Nanobody substitutions against a Cellulomonas anti-anti-sigma factor

Target, an anti-anti-sigma factor from Cellulomonas (possibly one domain of it): MPPATPSDHRGPAGEVTTRTGTSDGIVVVLTGEVDAGLQPQMDAALDAVVRSGGAGGLVVDAEELTYIDSVGVSFLLRLREHTGGGRLTVLGTPPRVRTLLDLIGVTSRFDLHDRI

Starting nanobody (VHH): DVQLVESGGGLVQPGGSLRLSCAASESIFSSGYMAWYRQGPGEQRELVAVINSRGRISYADSVKGRFTISRDNAKNMVYLLMSNLRPEDTAVYYCNRLLGNPWGQGTQVTVSS

Predicted complex (target, then binder):
């Protein structure tokens, strides 16, 4: 019977990345489970947003997001600070995320486009 | 040097339908996210619908269930099928890549009784 490998218990299954492409704006892409285990990726994404200066706008793509906790929500609120006072657009918002933002009382800070 | 051409707008009665078309340059279309926006009288431009290169779609609450975005990757075309139109849908409609510049001229949609 082989022993369990240490890598079977590695961090969260999620990912936080950015796309800048040919546009001036930044799309922050959330995949899988977004929690404290992704703090380095969240920090890197926030750094990218800060470097852009906000001129091209900012959107979050949550089409592949499966889980978010309070750390992930704090990240979204920090991103929102870079929208120039507007709401942060979130694409493909899962029902759980909308419910959590409602419960916390911050939904008015977001422009949520529900997942199809 | 026109990179975006919207068409298909017009005058329609409430409850009617229109199909908007957008021809985009390959560089705009290949960005992966294509979107429709609209700007009503005295309003800021708002994002209405988004489709990515794999066909994933999301809509603003105000149009969900009534509008359908689609894309034809072979022709670099994006479409917006608008159904059950209401007077509040009156706006200039623009297509672009998500968060893109510059903008096309747009196409006027007017819904009036």

The site lay mainly on the target's strands and adjoining loops. Binder Tyr33, in CDR1, rested against target Arg19, Val27 and Asp61 and hydrogen bonded to that aspartate. CDR2 and nearby framework faced target Glu63, Glu64, Leu91 and the C-terminal stretch from His113 to Ile116, while CDR3 reached target Thr22, Gly25 and Gly57 through Val59. Residues are numbered sequentially along each chain, not by an antibody scheme.

All structures and binding outcomes here were computed, and none came from an assay. Each step was made on the best design so far, the baseline, and compared with it.

Step 1 made Y33R in CDR1, and predicted binding was weaker. The arginine formed a salt bridge with target Asp61, but gave up the tyrosine's packing and put a positive charge beside target Arg19. Repulsion and the missing ring probably outweighed the new bridge, although contacts elsewhere shifted too.

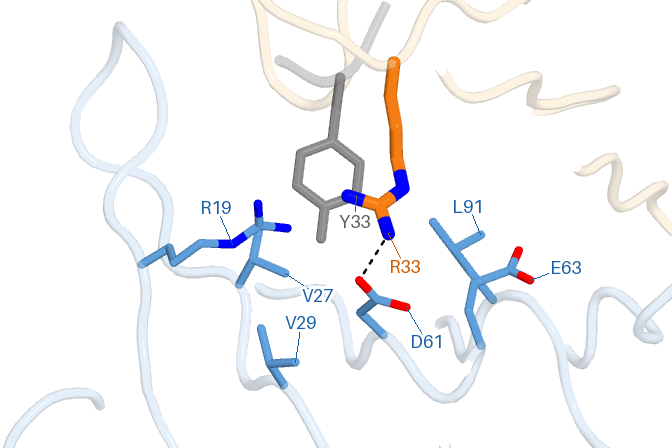
Y33R, with the old side chain gray, the new one orange, and target residues including Arg19, Val27 and Asp61 blue. Throughout, dashed lines are the polar contacts of just the one model drawn; the text counts only contacts that most of the models share.

Step 2 combined Y33N with S58N in CDR2, and the design was far less likely to bind, by the model. Binder Ser58 had touched target His113, but the variant could not be placed reliably, so its contacts were unknown. Asparagine may have been too small to replace the tyrosine ring, though the two substitutions were not separated.

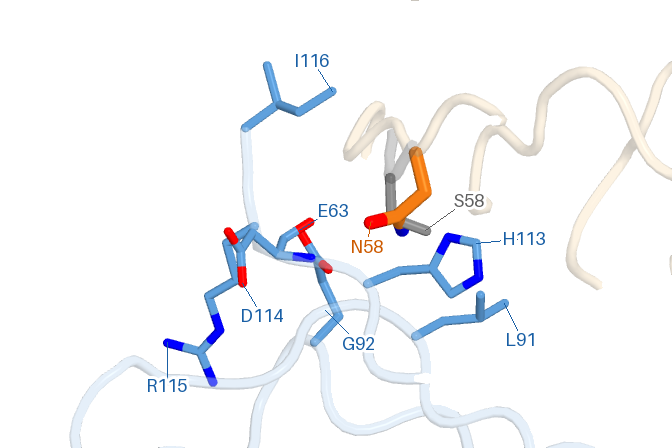
S58N near target Leu91, Gly92 and His113.

Step 3 paired Y33K with L98V in CDR3, which made predicted binding much weaker. No dependable complex emerged. The pair removed the ring over target Asp61 and shortened the side chain that had met target Val59, and either loss could have contributed.

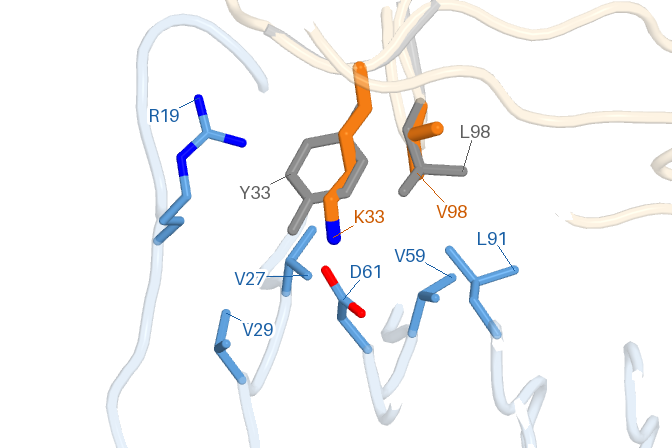
Y33K and L98V, laid onto the earlier design's pose, with target Arg19, Val59 and Asp61.

Step 4 introduced S58F and Y59L in CDR2, and predicted binding was stronger. Where serine had reached only target His113, phenylalanine also lay against Glu63, Leu91, Gly92 and Arg115. Binder Leu59 kept the tyrosine's contact with target Ile116. Elsewhere, binder Tyr33 gained target Leu91, and binder Arg54 formed salt bridges with target Glu63 and Glu64, while binder Arg56 lost its bridge to Glu64. The new ring plausibly covered surface that serine had left bare, but the gain belonged to the pair. Both were carried into the new baseline.

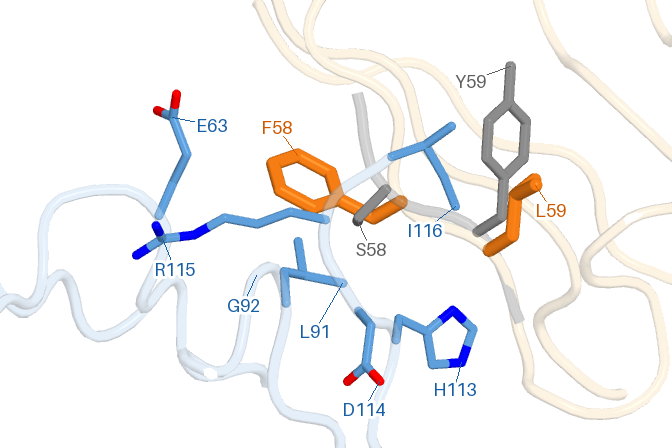
S58F and Y59L with target Glu63, Leu91, His113, Arg115 and Ile116.

With Y33S and the CDR3 substitution L99F in step 5, the model rated binding far less likely. Binder Leu99 had nestled against target Gly25 and Gly57 through Val59, with a backbone hydrogen bond to Ser23. The variant's position was too uncertain to show whether the smaller residue at 33 or the larger one at 99 was responsible.

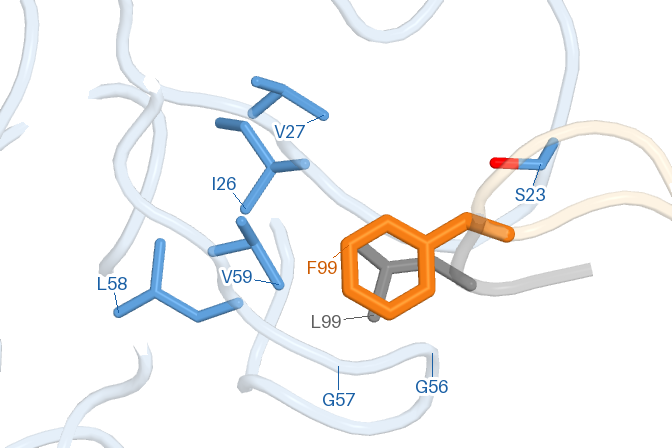
L99F near target Ser23, Gly57, Leu58 and Val59.

Step 6 tried F58E alone, and predicted binding weakened sharply. The model found no convincing arrangement of the two chains. Glutamate would have replaced a ring with a negative charge close to target Glu63 and the nonpolar Leu91, probably a poor match for both.

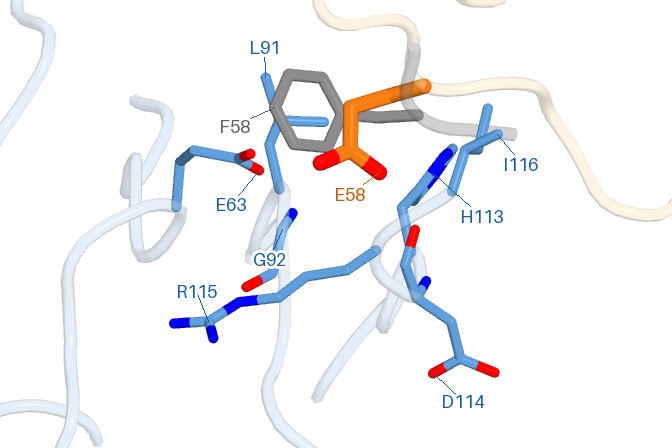
F58E among target Glu63, Leu91, His113 and Arg115.

Step 7, Y33K with F58T, gave a design less likely to bind, by the model. Lysine made salt bridges with target Asp61 and Glu63, while threonine kept only target His113 of the phenylalanine's partners. The new charge pairs and some rearranged CDR3 packing apparently did not make up for the lost rings. The contacts did not explain why this setback was milder than step 3, which also contained Y33K.

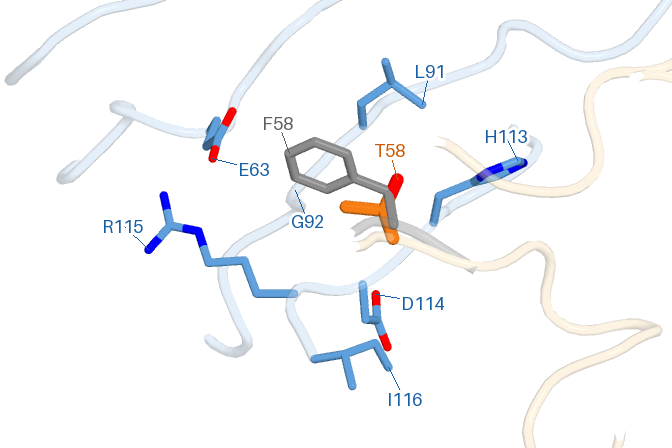
F58T with target Glu63, Leu91 and His113.

Step 8 joined I57T in CDR2 to L99M, and predicted binding was about the same. Threonine lost the isoleucine's packing against target Ile116 but kept the hydrogen bond between their backbones. Methionine covered the same patch as leucine, without the bond to target Ser23. Those preserved contacts may have been enough, but neither substitution was carried forward.

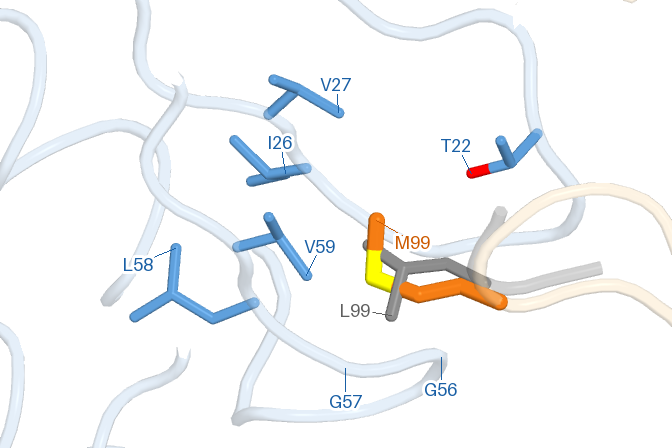
L99M beside target Gly57, Leu58 and Val59.

In step 9, V50F and I57Y, both in CDR2, left predicted binding much weaker. Binder Val50 had touched target Leu91, and binder Ile57 had lain along target Ile116. Larger aromatic side chains may have crowded this region, but there was no trustworthy structure to confirm that or to single out either one.

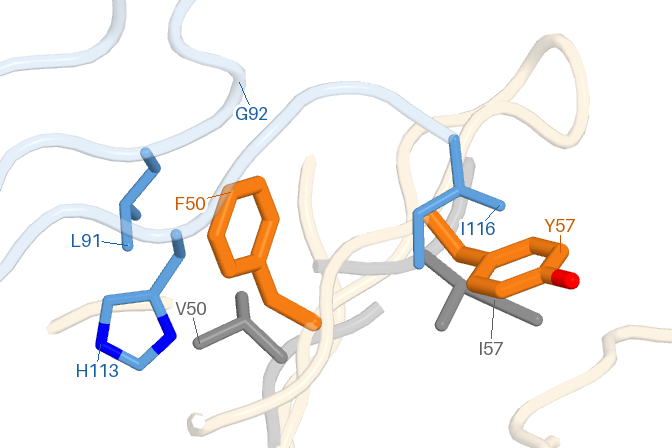
V50F and I57Y with target Leu91, Gly92, His113 and Ile116.

Step 10 made F58L, and by the model the nanobody became far less likely to bind. Its placement on the target was unresolved. Since leucine is also nonpolar, the result suggested that the surface around target Leu91, Gly92 and His113 favored the breadth and flatness of a ring over hydrophobicity alone.

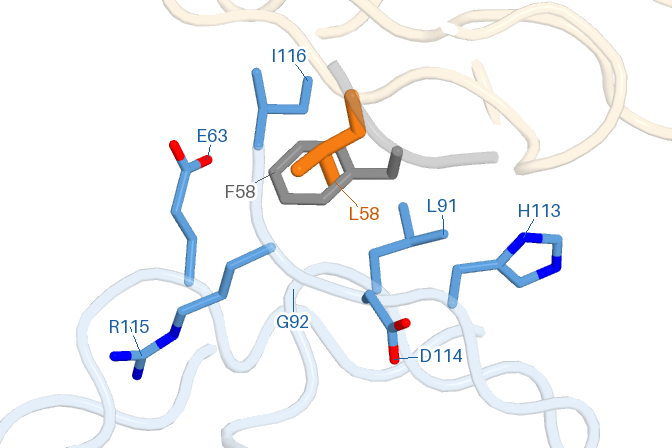
F58L near target Leu91, Gly92, His113 and Arg115.

Step 11 combined Y33S with L59Y, and predicted binding was far weaker. No reliable contacts could be read from the variant. L59Y restored the starting residue, which had also touched target Ile116, so the loss of binder Tyr33 seemed the likelier cause, though this step did not isolate it.

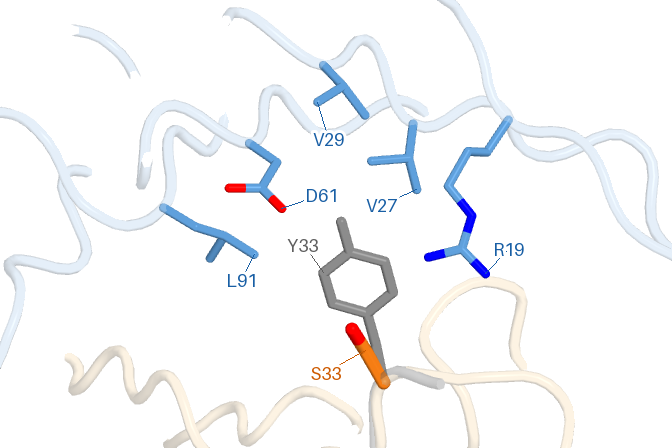
Y33S, laid onto the earlier design's pose, with target Arg19, Asp61 and Leu91.

L99Y, in step 12, weakened predicted binding. Tyrosine still met target Gly57 and Val59, but lost Gly25, Leu58 and the backbone hydrogen bond to Ser23. Its long, polar-tipped side chain may have been unable to settle as closely into this patch.

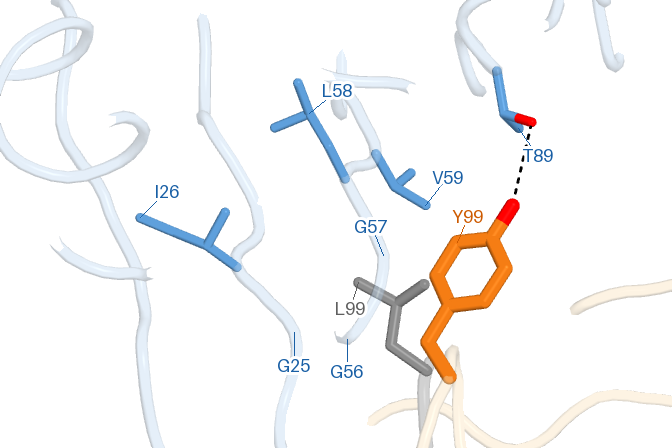
L99Y with target Gly25, Gly57, Leu58 and Val59.

Step 13 tried L99T, and the model made binding less likely. Threonine retained target Gly25, Gly57 and Val59 but lost Leu58 and the Ser23 bond, and binder Tyr33 drew away from target Leu91. Binder Leu98 gained packing and binder Gly100 formed a backbone hydrogen bond with target Gly56, but these apparently did not compensate for a shorter, more polar side chain.

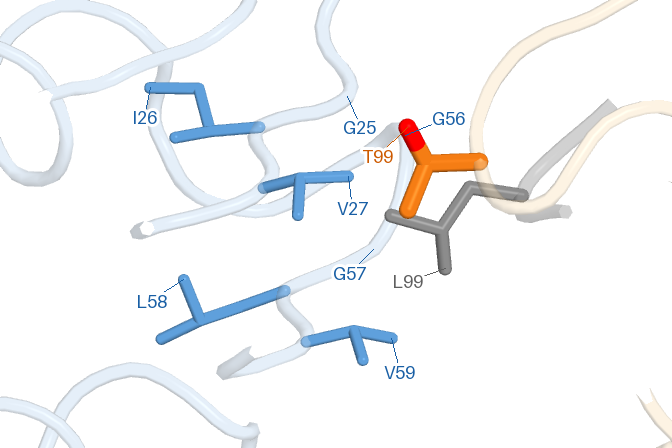
L99T near target Gly25, Gly56, Gly57 and Val59.

Step 14 brought together S31D in CDR1 and L98R, and predicted binding fell steeply. Binder Ser31 had only grazed target Arg19, while binder Leu98 had rested on target Val59. The variant had no well-defined binding mode. A charge facing the nonpolar valine was one plausible cost, but the aspartate's effect could not be told apart.

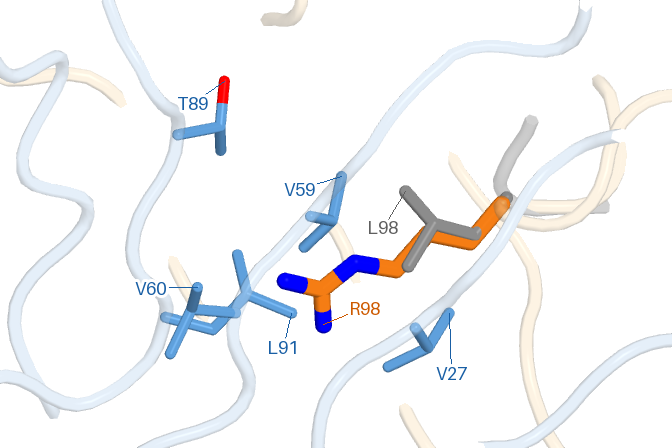
L98R, laid onto the earlier design's pose, with target Val27, Val59 and Leu91.

In step 15, L59I in CDR2 gave weaker predicted binding. Both isomers touched target Ile116, so the contacts did not explain the difference.

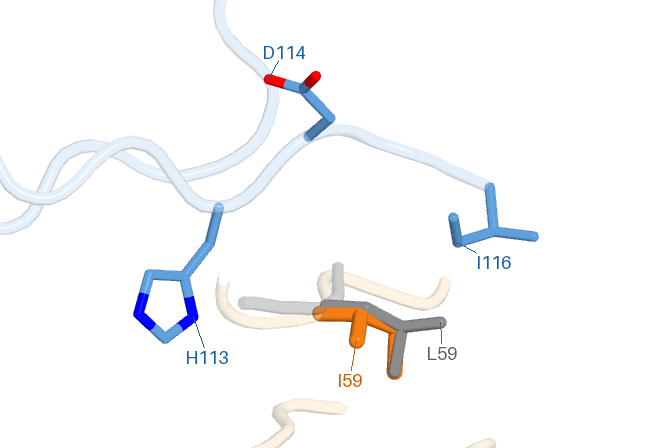
L59I beside target His113, Asp114 and Ile116.

Step 16 made L99F alone, and predicted binding was essentially unchanged. Phenylalanine kept the leucine's packing partners and added target Ile26 and Val27, while the bond to target Ser23 and the contact between binder Tyr33 and target Arg19 were lost. The baseline kept leucine. This tolerance pointed to Y33S as the main problem in step 5, and to the hydroxyl more than the ring in step 12.

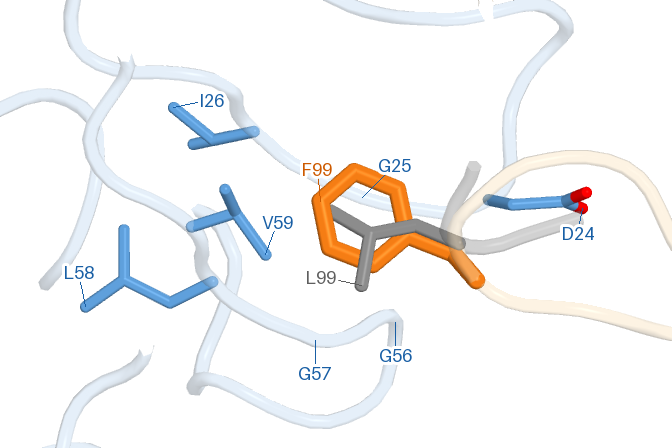
L99F with target Gly25, Ile26, Leu58 and Val59.

Step 17 introduced R56I in CDR2, and the design was more likely to bind, by the model. Arginine had lain against target Glu63 and formed a salt bridge with it. Isoleucine gave up the bridge, kept the packing and also reached target Arg115, while binder Lys64 gained packing against target Asp114. With binder Arg54 already pairing with Glu63, the bridge may have been dispensable, and a neutral side chain may have suited the neighborhood of Arg115 better. This design became the baseline.

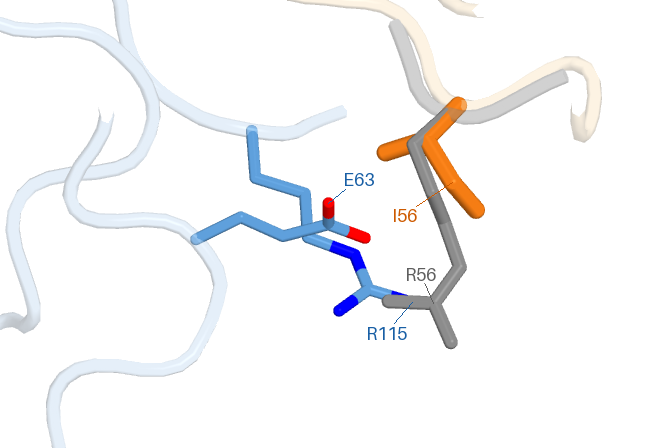
R56I with target Glu63 and Arg115.

Step 18 tested Y33S alone, and predicted binding was much weaker. The tyrosine had contacted target Arg19, Asp61 and Leu91 and hydrogen bonded to Asp61, and without it the model could not settle on a complex. Serine has a hydroxyl too, but presumably lacked both the reach and the packing surface.

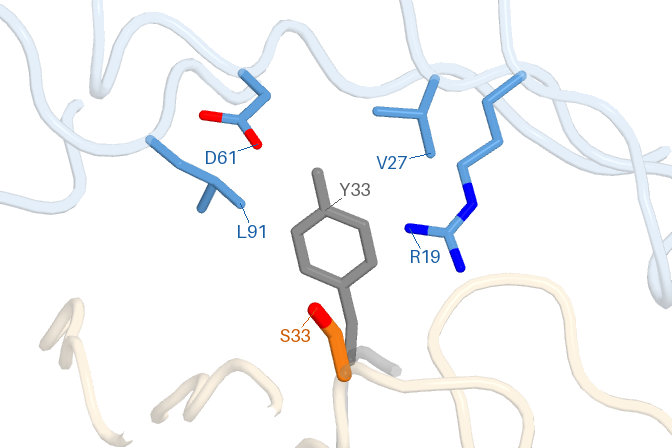
Y33S, laid onto the earlier design's pose, with target Arg19, Val27, Asp61 and Leu91.

The best design overall came from step 17 and carried R56I, S58F and Y59L. Its predicted binding was stronger than that of the start, and its interface was modelled with moderate confidence.

Final nanobody: DVQLVESGGGLVQPGGSLRLSCAASESIFSSGYMAWYRQGPGEQRELVAVINSRGIIFLADSVKGRFTISRDNAKNMVYLLMSNLRPEDTAVYYCNRLLGNPWGQGTQVTVSS

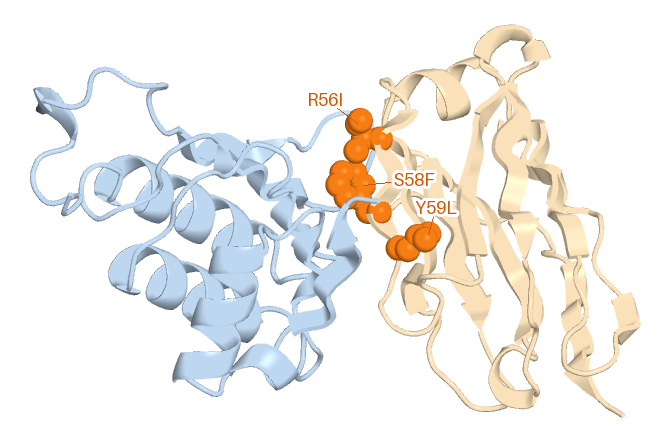
The final complex, with the target pale blue, the binder pale orange, and the side chains changed by R56I, S58F and Y59L as orange spheres.

The predictions favored a binder anchored by aromatic rings: Tyr33, hydrogen bonded to target Asp61, and Phe58, spread over target Leu91, Gly92 and the C-terminal strand. Every variant that replaced either fared worse, even when it gained salt bridges. In the rest of CDR2 they favored isoleucine over arginine at 56 and leucine over isoleucine at 59, with the backbones of binder residues 57 and 59 bonded to target Ile116 and Asp114, respectively. At binder position 99 they favored a sizeable nonpolar side chain, with phenylalanine matching leucine and methionine doing so alongside I57T. Salt bridges from binder Arg54 to target Glu63 and Glu64, binder Lys64 to target Asp114, and binder Asp61 to target Arg98 were present, but those binder residues were never varied.

The choices to avoid, by the model, were small or charged residues at binder position 33, glutamate or leucine at 58, and tyrosine or threonine at 99. Added bulk at 50 and 57 and added charge at 31 and 98 also fared badly, though these were tested only in pairs.